The target was a metal-binding protein from Methanomicrobia.

Target sequence: MKKEELVHLHMLLAQLKRYCEDGELGWDFEKYNGLGITPFQVHRSKEEHKQAIFVLGTELASMTAKNHFSET

Starting nanobody, numbered sequentially along the chain: QWQLVESGGGLVQAGGSLRLSCTASGFTGIPVLMAWYRQTAGNEREWVAFIVLSSLTLYAKSVKGRFTISRDNAKNTVYLQMNSLKPEDTAVYYCATLVLDFASREVYLYWGQGTPVTVSS

Predicted complex (target, then binder):
């Protein structure tokens, strides 16, 4: 994937993260937040954005597995 | 090894509706989300919508309120219901899936072949 595509995907996942944080679910993305990597840091490398996407995607998947009620 | 197959595209008049389908098959990684993108000639692919798991959805501003993404996990199928279609919606629509490989810690984005949609005025 190109860096620009990774940054775009990172921005979309960050929007979803905000939705999850603001909803009744109250999800906390501690590991992602601890990276200090955001989509708006365009100077970050392709690999840094990929790492952020992986960590954020992993936390999304983990929290879904813990909450069987939203699984369908 | 993920395969994505889109269907449901075609020719429709403005104001009409179409429902696109995308069926996923494969044996590696865990899909985090499925998405729809679209592309017009000479332009980059534009994100349209995505869905996480079956319930968490987000839409592009240009389609919000007109398009609905949904997912049937039992069939590994994602849908895009497109209502109140406009000529500006004319594009090739692509299904995509984001897969995380926990063994390699890699991120993969897989694409379907695309299904063309033409909205006539």
């Amino acid at each position: 994937m190109k860096k620009e595509e990774l940054v775009h995907l990172h921005m979309l996942l960050a929007q979803l993260k905000r939705y999850c944080e603001d909803g009744e679910l109250g999800w906390d993305f501690e590991k992602y937040n601890g990276l200090g990597i955001t989509p708006f840091q365009v100077h970050r490398s392709k690999e840094e954005h990929k790492q952020a996407i992986f960590v954020l995607g992993t936390e999304l998947a983990s929290m879904t597995a813990k909450n069987h009620f939203s699984e369908t | 090894q993920w395969q994505l197959v889109e269907s449901g595209g075609g020719l429709v008049q403005a104001g009409g509706s179409l429902r696109l389908s995308c069926t996923a098959s494969g044996f590696t990684g865990i899909p985090v989300l499925m998405a729809w993108y679209r592309q017009t000639a000479g332009n980059e692919r534009e994100w349209v919508a995505f869905i996480v798991l079956s319930s968490l959805t987000l839409y592009a501003k240009s389609v919000k309120g007109r398009f609905t993404i949904s997912r049937d996990n039992a069939k590994n199928t994602v849908y895009l219901q497109m209502n109140s279609l406009k000529p500006e919606d004319t594009a090739v629509y692509y299904c995509a899936t984001l897969v995380l490989d926990f063994a390699s810690r890699e991120v993969y984005l897989y694409w379907g072949q695309g299904t063309p949609v033409t909205v006539s005025s």

All structures and binding outcomes here were computed, and nothing was measured.

## Mutant 1: E106W

Binder E106, in CDR3, formed a salt bridge with target K50. Upon E106W, the complex was predicted to form less readily. The mutant could not be placed reliably, probably because tryptophan cannot supply the negative charge that paired with the lysine. The starting nanobody remained the working design.

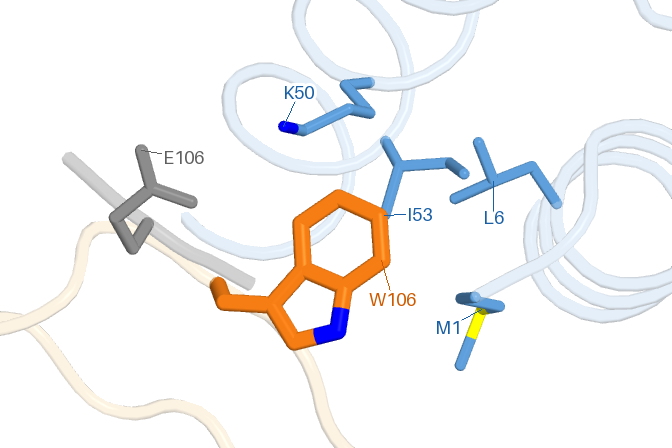
E106W near target M1, L6, K50 and I53, with the old side chain gray, the new one orange and target residues blue. Here and below, any dashes link polar atoms that lie close in one sampled model; some don't hold up in repeat predictions, and the text doesn't count them.

## Mutant 2: I30L and S54G

Neither binder I30 (CDR1) nor S54 (CDR2) had a steady partner on the target. With I30L and S54G, predicted binding went up. L30 grazed target A61, while G54 made no lasting contact. These contacts hardly explained the gain, and neither substitution could be credited alone. Both entered the working design.

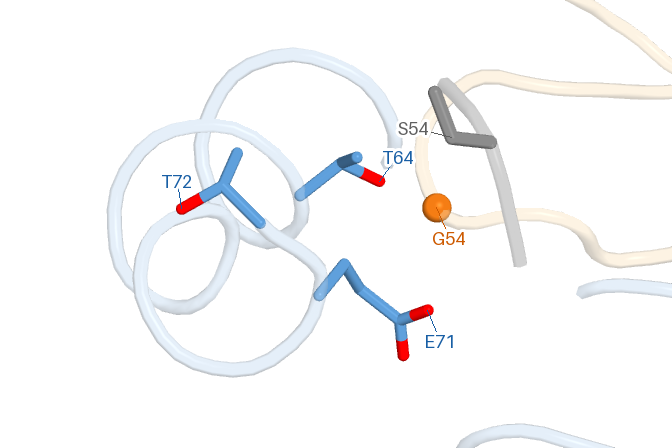
S54G with target T64, E71 and T72.

## Mutant 3: V107F

Binder V107, in CDR3, nestled against target K50, I53 and F54. Following V107F, modelled affinity fell far below that of the working design. No dependable binding mode emerged, suggesting that a spot suited to compact valine had no room for a phenyl ring. Valine stayed.

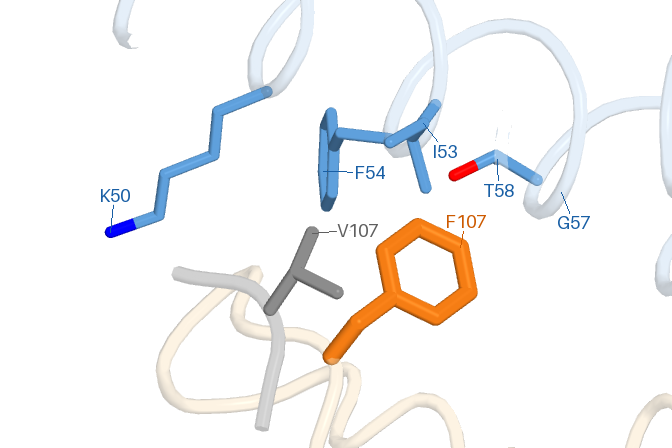
V107F with target K50, I53, F54, G57 and T58.

## Mutant 4: L98M

Binder L98, in CDR3, only brushed target L9, L13 and I53. The L98M form was predicted to grip the target about as tightly. Methionine lay more fully against the same residues, but its greater flexibility may have offset the closer fit. It was not adopted.

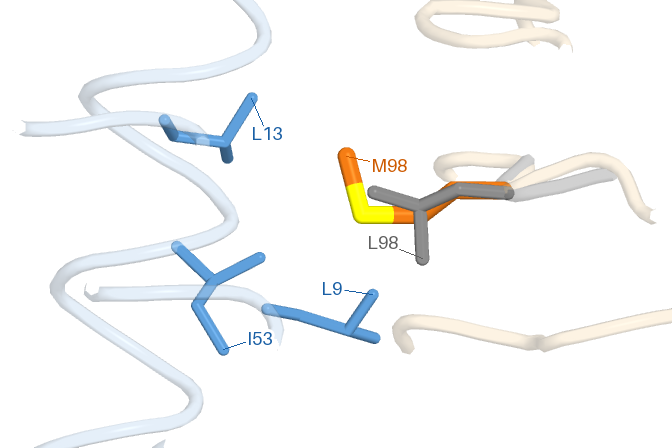
L98M with target L9, L13 and I53.

## Mutant 5: L100R

Binder L100, in CDR3, rested on a target helix at F54, G57 and T58. L100R was predicted to be highly detrimental to binding, and the binder's position became uncertain. Glycine leaves a shallow hollow on a helix, which leucine probably filled better than a long, charged arginine could. Leucine was kept.

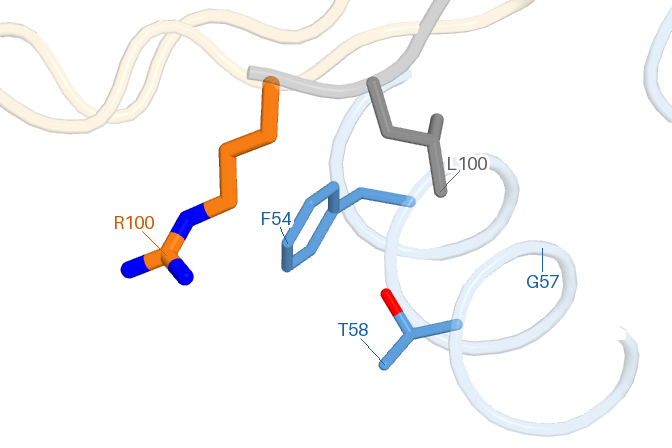
L100R with target F54, G57 and T58.

## Mutant 6: E106R

Binder E106 lay against target K50 and paired with its charge. Upon E106R, the modelled complex formed far less readily, with no trustworthy arrangement of the chains. Arginine likely turned an attraction to the lysine into repulsion. Glutamate stayed.

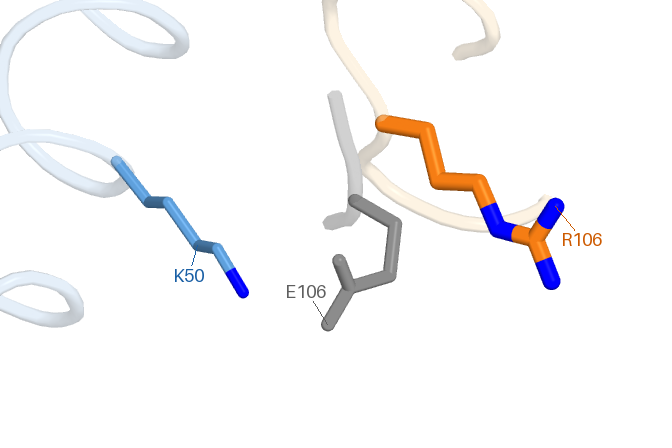
E106R with target K50.

## Mutant 7: L100Q

Binder L100 covered target F54, G57 and T58. With L100Q, computed binding went down sharply, and the mutant could not be positioned with confidence. Glutamine is uncharged, so arginine's charge was probably not the whole problem, and the patch seemed to need a nonpolar partner. The substitution was dropped.

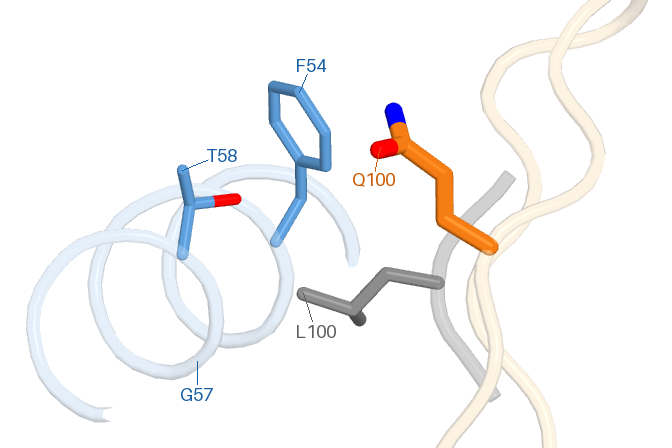
L100Q with target F54, G57 and T58.

## Mutant 8: L56Y

Binder L56, in CDR2, leaned on target L16. Following L56Y, predicted affinity was roughly maintained. Tyrosine also met target L16, but the binder shifted and its F50 lost contact with that residue. The larger ring was apparently accommodated without net benefit, and leucine was retained.

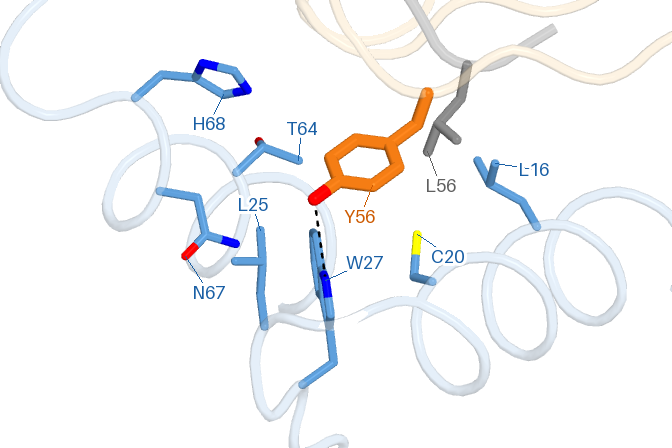
L56Y with nearby target residues, including L16, C20 and W27.

## Mutant 9: L58A

Binder L58, in CDR2, sat against target Q15. The L58A form was expected to hold the target less tightly. Alanine touched target Y19 instead, and was probably too short to keep the Q15 contact. The working design was unchanged.

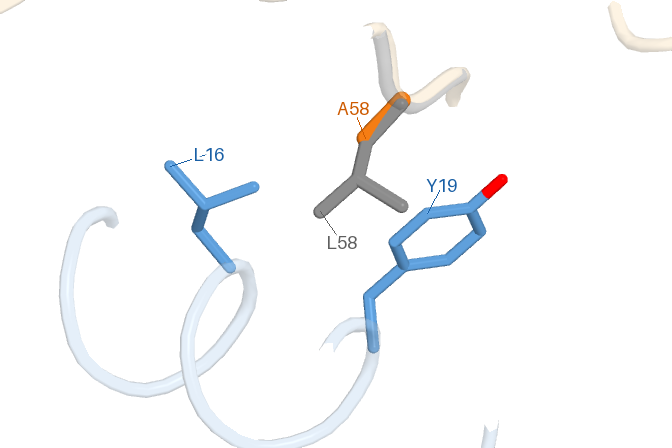
L58A with target L16 and Y19, the old binder laid onto the new pose.

## Mutant 10: F50H and D101P

Binder F50 (CDR2) pressed against target L12 and L16, while binder D101 (CDR3) skimmed target F54. Together, F50H and D101P were predicted to harm binding severely, leaving no reliable complex. Polar histidine may have suited the leucines poorly, or proline may have distorted CDR3, but the effects could not be separated. Neither was kept.

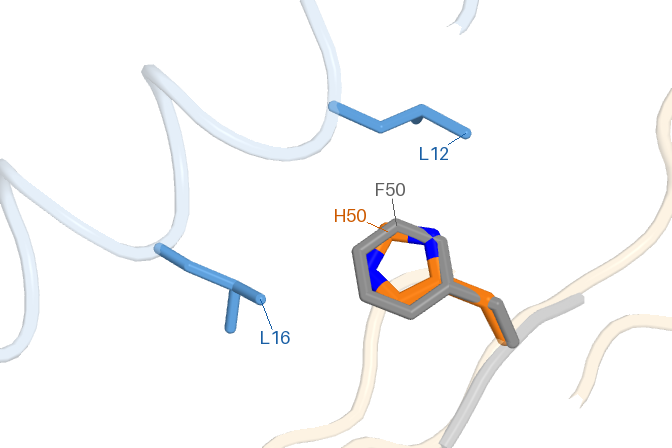
F50H with target L12 and L16, the mutant laid onto the earlier design's pose.

## Mutant 11: V52F

Binder V52, in CDR2, contacted target L16. Upon V52F, the complex was predicted to form much more readily. Phenylalanine kept that contact and also reached target L13, L60 and A61. The ring likely filled a hydrophobic groove between helices that valine had left partly empty. V52F joined the working design.

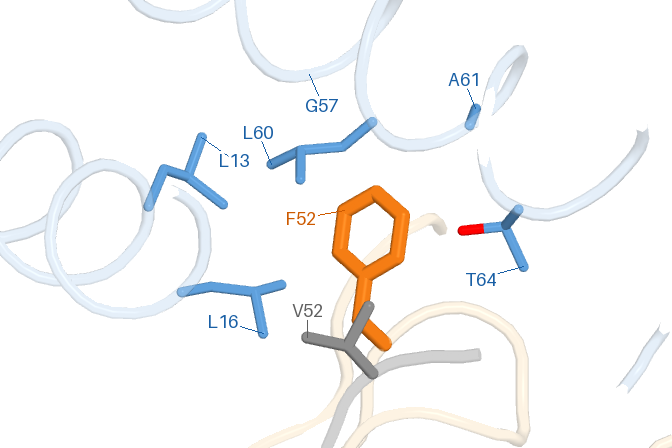
V52F with target L13, L16, G57, L60, A61 and T64.

## Mutant 12: L100E

Binder L100 now lay over target F54 and G57. With L100E, predicted binding dropped steeply, and no credible placement was found. As with arginine and glutamine, the likely cost was burying a water-loving group against a nonpolar surface. Leucine stayed.

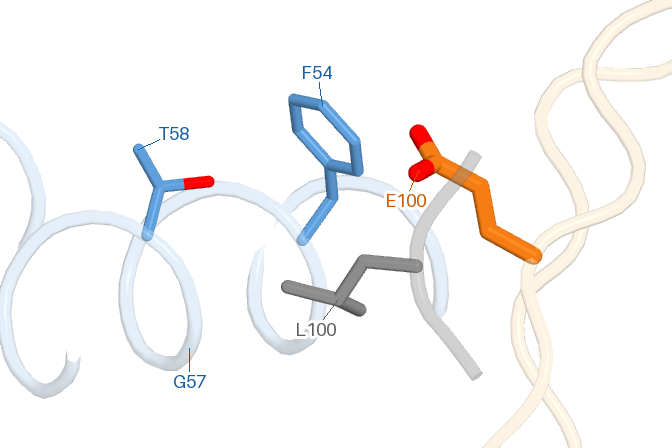
L100E with target F54, G57 and T58, the mutant laid onto the earlier design's pose.

## Mutant 13: R105E and L109K

In CDR3, binder R105 rested on target F54, and binder L109 on target M1 and L9. Following R105E and L109K, computed affinity decreased greatly. E105 only grazed target K50 and F54, while K109 kept target M1 and formed a salt bridge with target E5.

Elsewhere, binder L56, L98 and V107 gained contacts with target C20, L9 and M1, respectively, while binder Y37, F52 and L100 lost theirs with target H8, L13 and G57. The new salt bridge apparently could not repay the disturbed packing. Neither substitution could be blamed alone, and both were dropped.

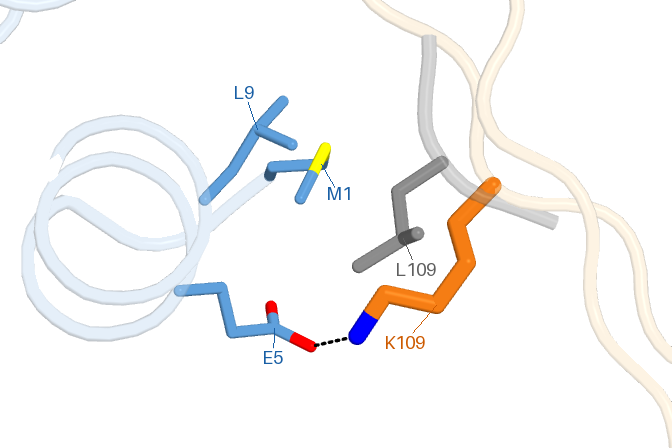
L109K with target M1, E5 and L9.

## Mutant 14: E106K

Binder E106 still formed its salt bridge with target K50. The E106K form was predicted to grip far less tightly, and its position on the target was unresolved. Like arginine, lysine probably set one positive charge against another. Glutamate was retained.

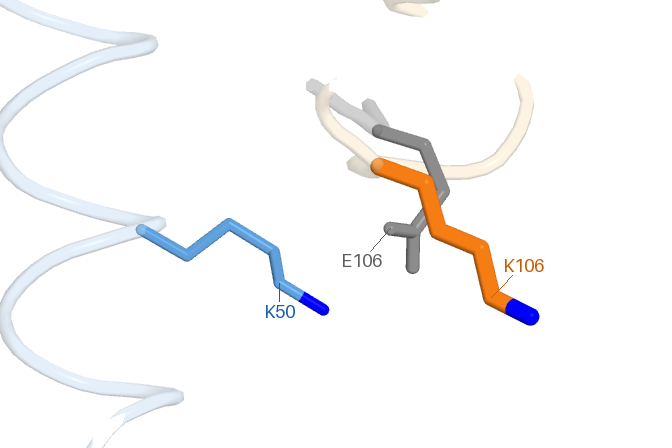
E106K with target K50, the mutant laid onto the earlier design's pose.

## Mutant 15: R105M

Binder R105 lay along target F54. Applied to the working design, R105M was predicted to be about neutral for binding. Methionine preserved the contact, suggesting that it depended more on a long side chain than on positive charge. R105M was not carried forward.

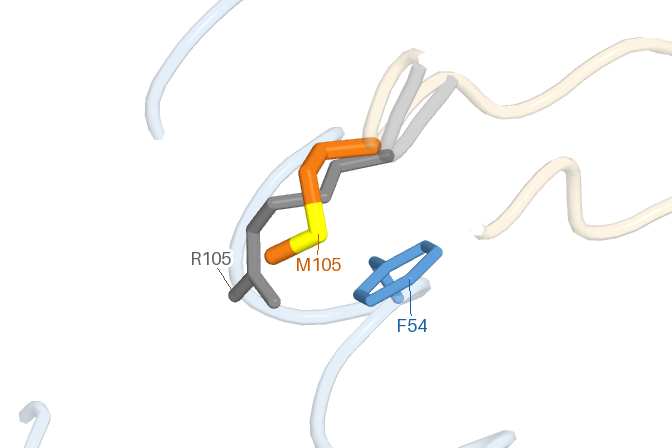
R105M with target F54.

## Mutant 16: L58Q

Binder L58 by now touched target Q15, L16 and Y19. Upon L58Q, the modelled complex formed more readily. Glutamine hydrogen-bonded to target Q15 and stayed against Y19. Binder L98 also settled onto target L13 and I53, while binder L56 lost target W27. Unlike alanine, glutamine kept the reach of leucine, and its amide likely suited this partly polar spot. L58Q entered the working design.

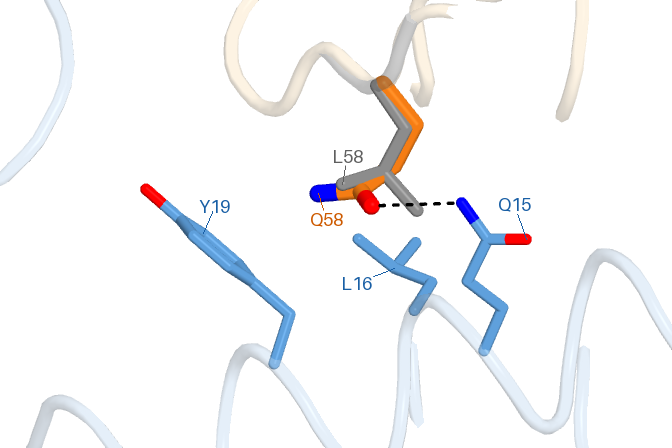
L58Q with target Q15, L16 and Y19.

## Mutant 17: D101M

Binder D101 made only glancing contact with target F54. With D101M, predicted binding essentially stayed put. Methionine's contact was just as faint, and binder L98 lost its packing against target L13 and I53. Position 101 seemed too peripheral for a hydrophobic side chain to help, and aspartate stayed.

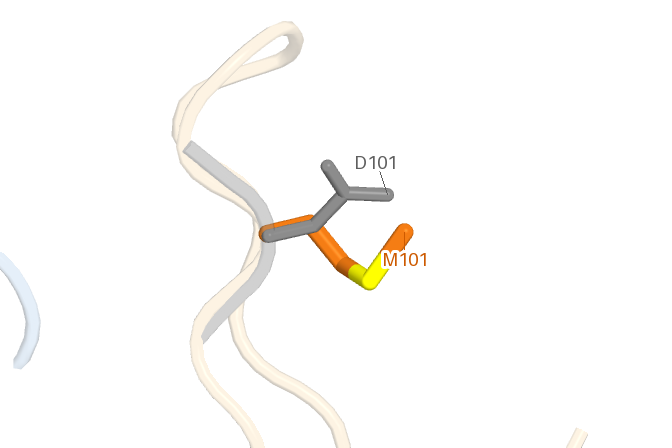
D101M, with no target residue close enough to be drawn.

## Mutant 18: F50M and R105F

Binder F50 contacted target L12 and L16, and binder R105 contacted target F54. Following F50M and R105F, predicted affinity decreased relative to the working design. Both new side chains kept those partners, and M50 added target Q15. Binder L56 also gained target Y19 and C20, and binder Q58 gained packing against target Q15. The added contacts did not explain the decline, which could not be assigned to either substitution. Neither was kept.

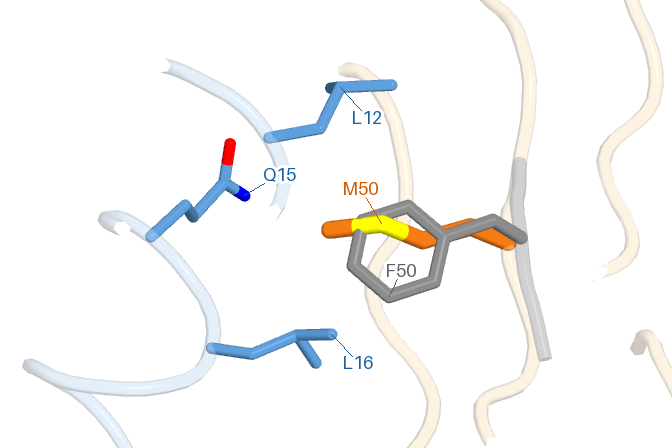
F50M with target L12, Q15 and L16.

## Final design

The best design carried I30L, V52F, S54G and L58Q. It was predicted to bind far better than the starting nanobody, with a confidently modelled interface.

Final sequence: QWQLVESGGGLVQAGGSLRLSCTASGFTGLPVLMAWYRQTAGNEREWVAFIFLGSLTQYAKSVKGRFTISRDNAKNTVYLQMNSLKPEDTAVYYCATLVLDFASREVYLYWGQGTPVTVSS

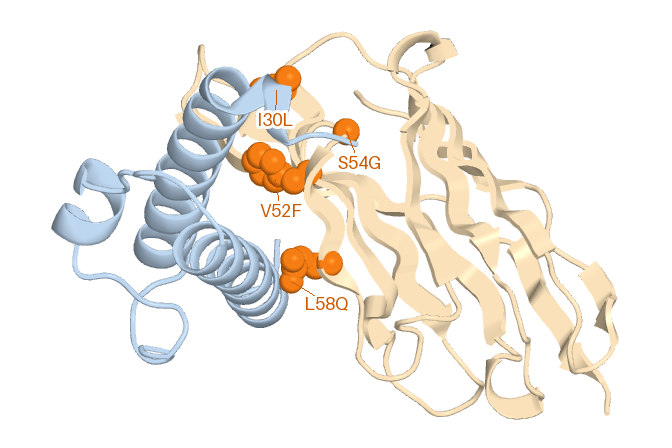
The final complex, with the target pale blue, the binder pale orange and side chains that differ from the start as orange spheres.

## What this target wants

The predictions favored hydrophobic cover over the target's helices, supported by well-matched polar contacts. In CDR2, that meant phenylalanine at 52, spanning target L13, L16, L60 and A61, and glutamine at 58, hydrogen-bonding to target Q15. Binder F50, never changed alone, covered target L12 and L16. In CDR3, they favored leucine at 100 over target F54 and G57, glutamate at 106 opposite target K50, and compact valine at 107. Binder Y37, W47, L53 and F102 also lined the interface but were not varied.

The predictions disfavored polar or charged residues at binder position 100, loss of the acid at 106 (especially for a positive charge), a bulky ring at 107 and alanine at 58. The pairs F50H with D101P, R105E with L109K, and F50M with R105F also fared worse. Tyrosine at 56 and methionine at 98, 101 or 105 were tolerated without predicted gain.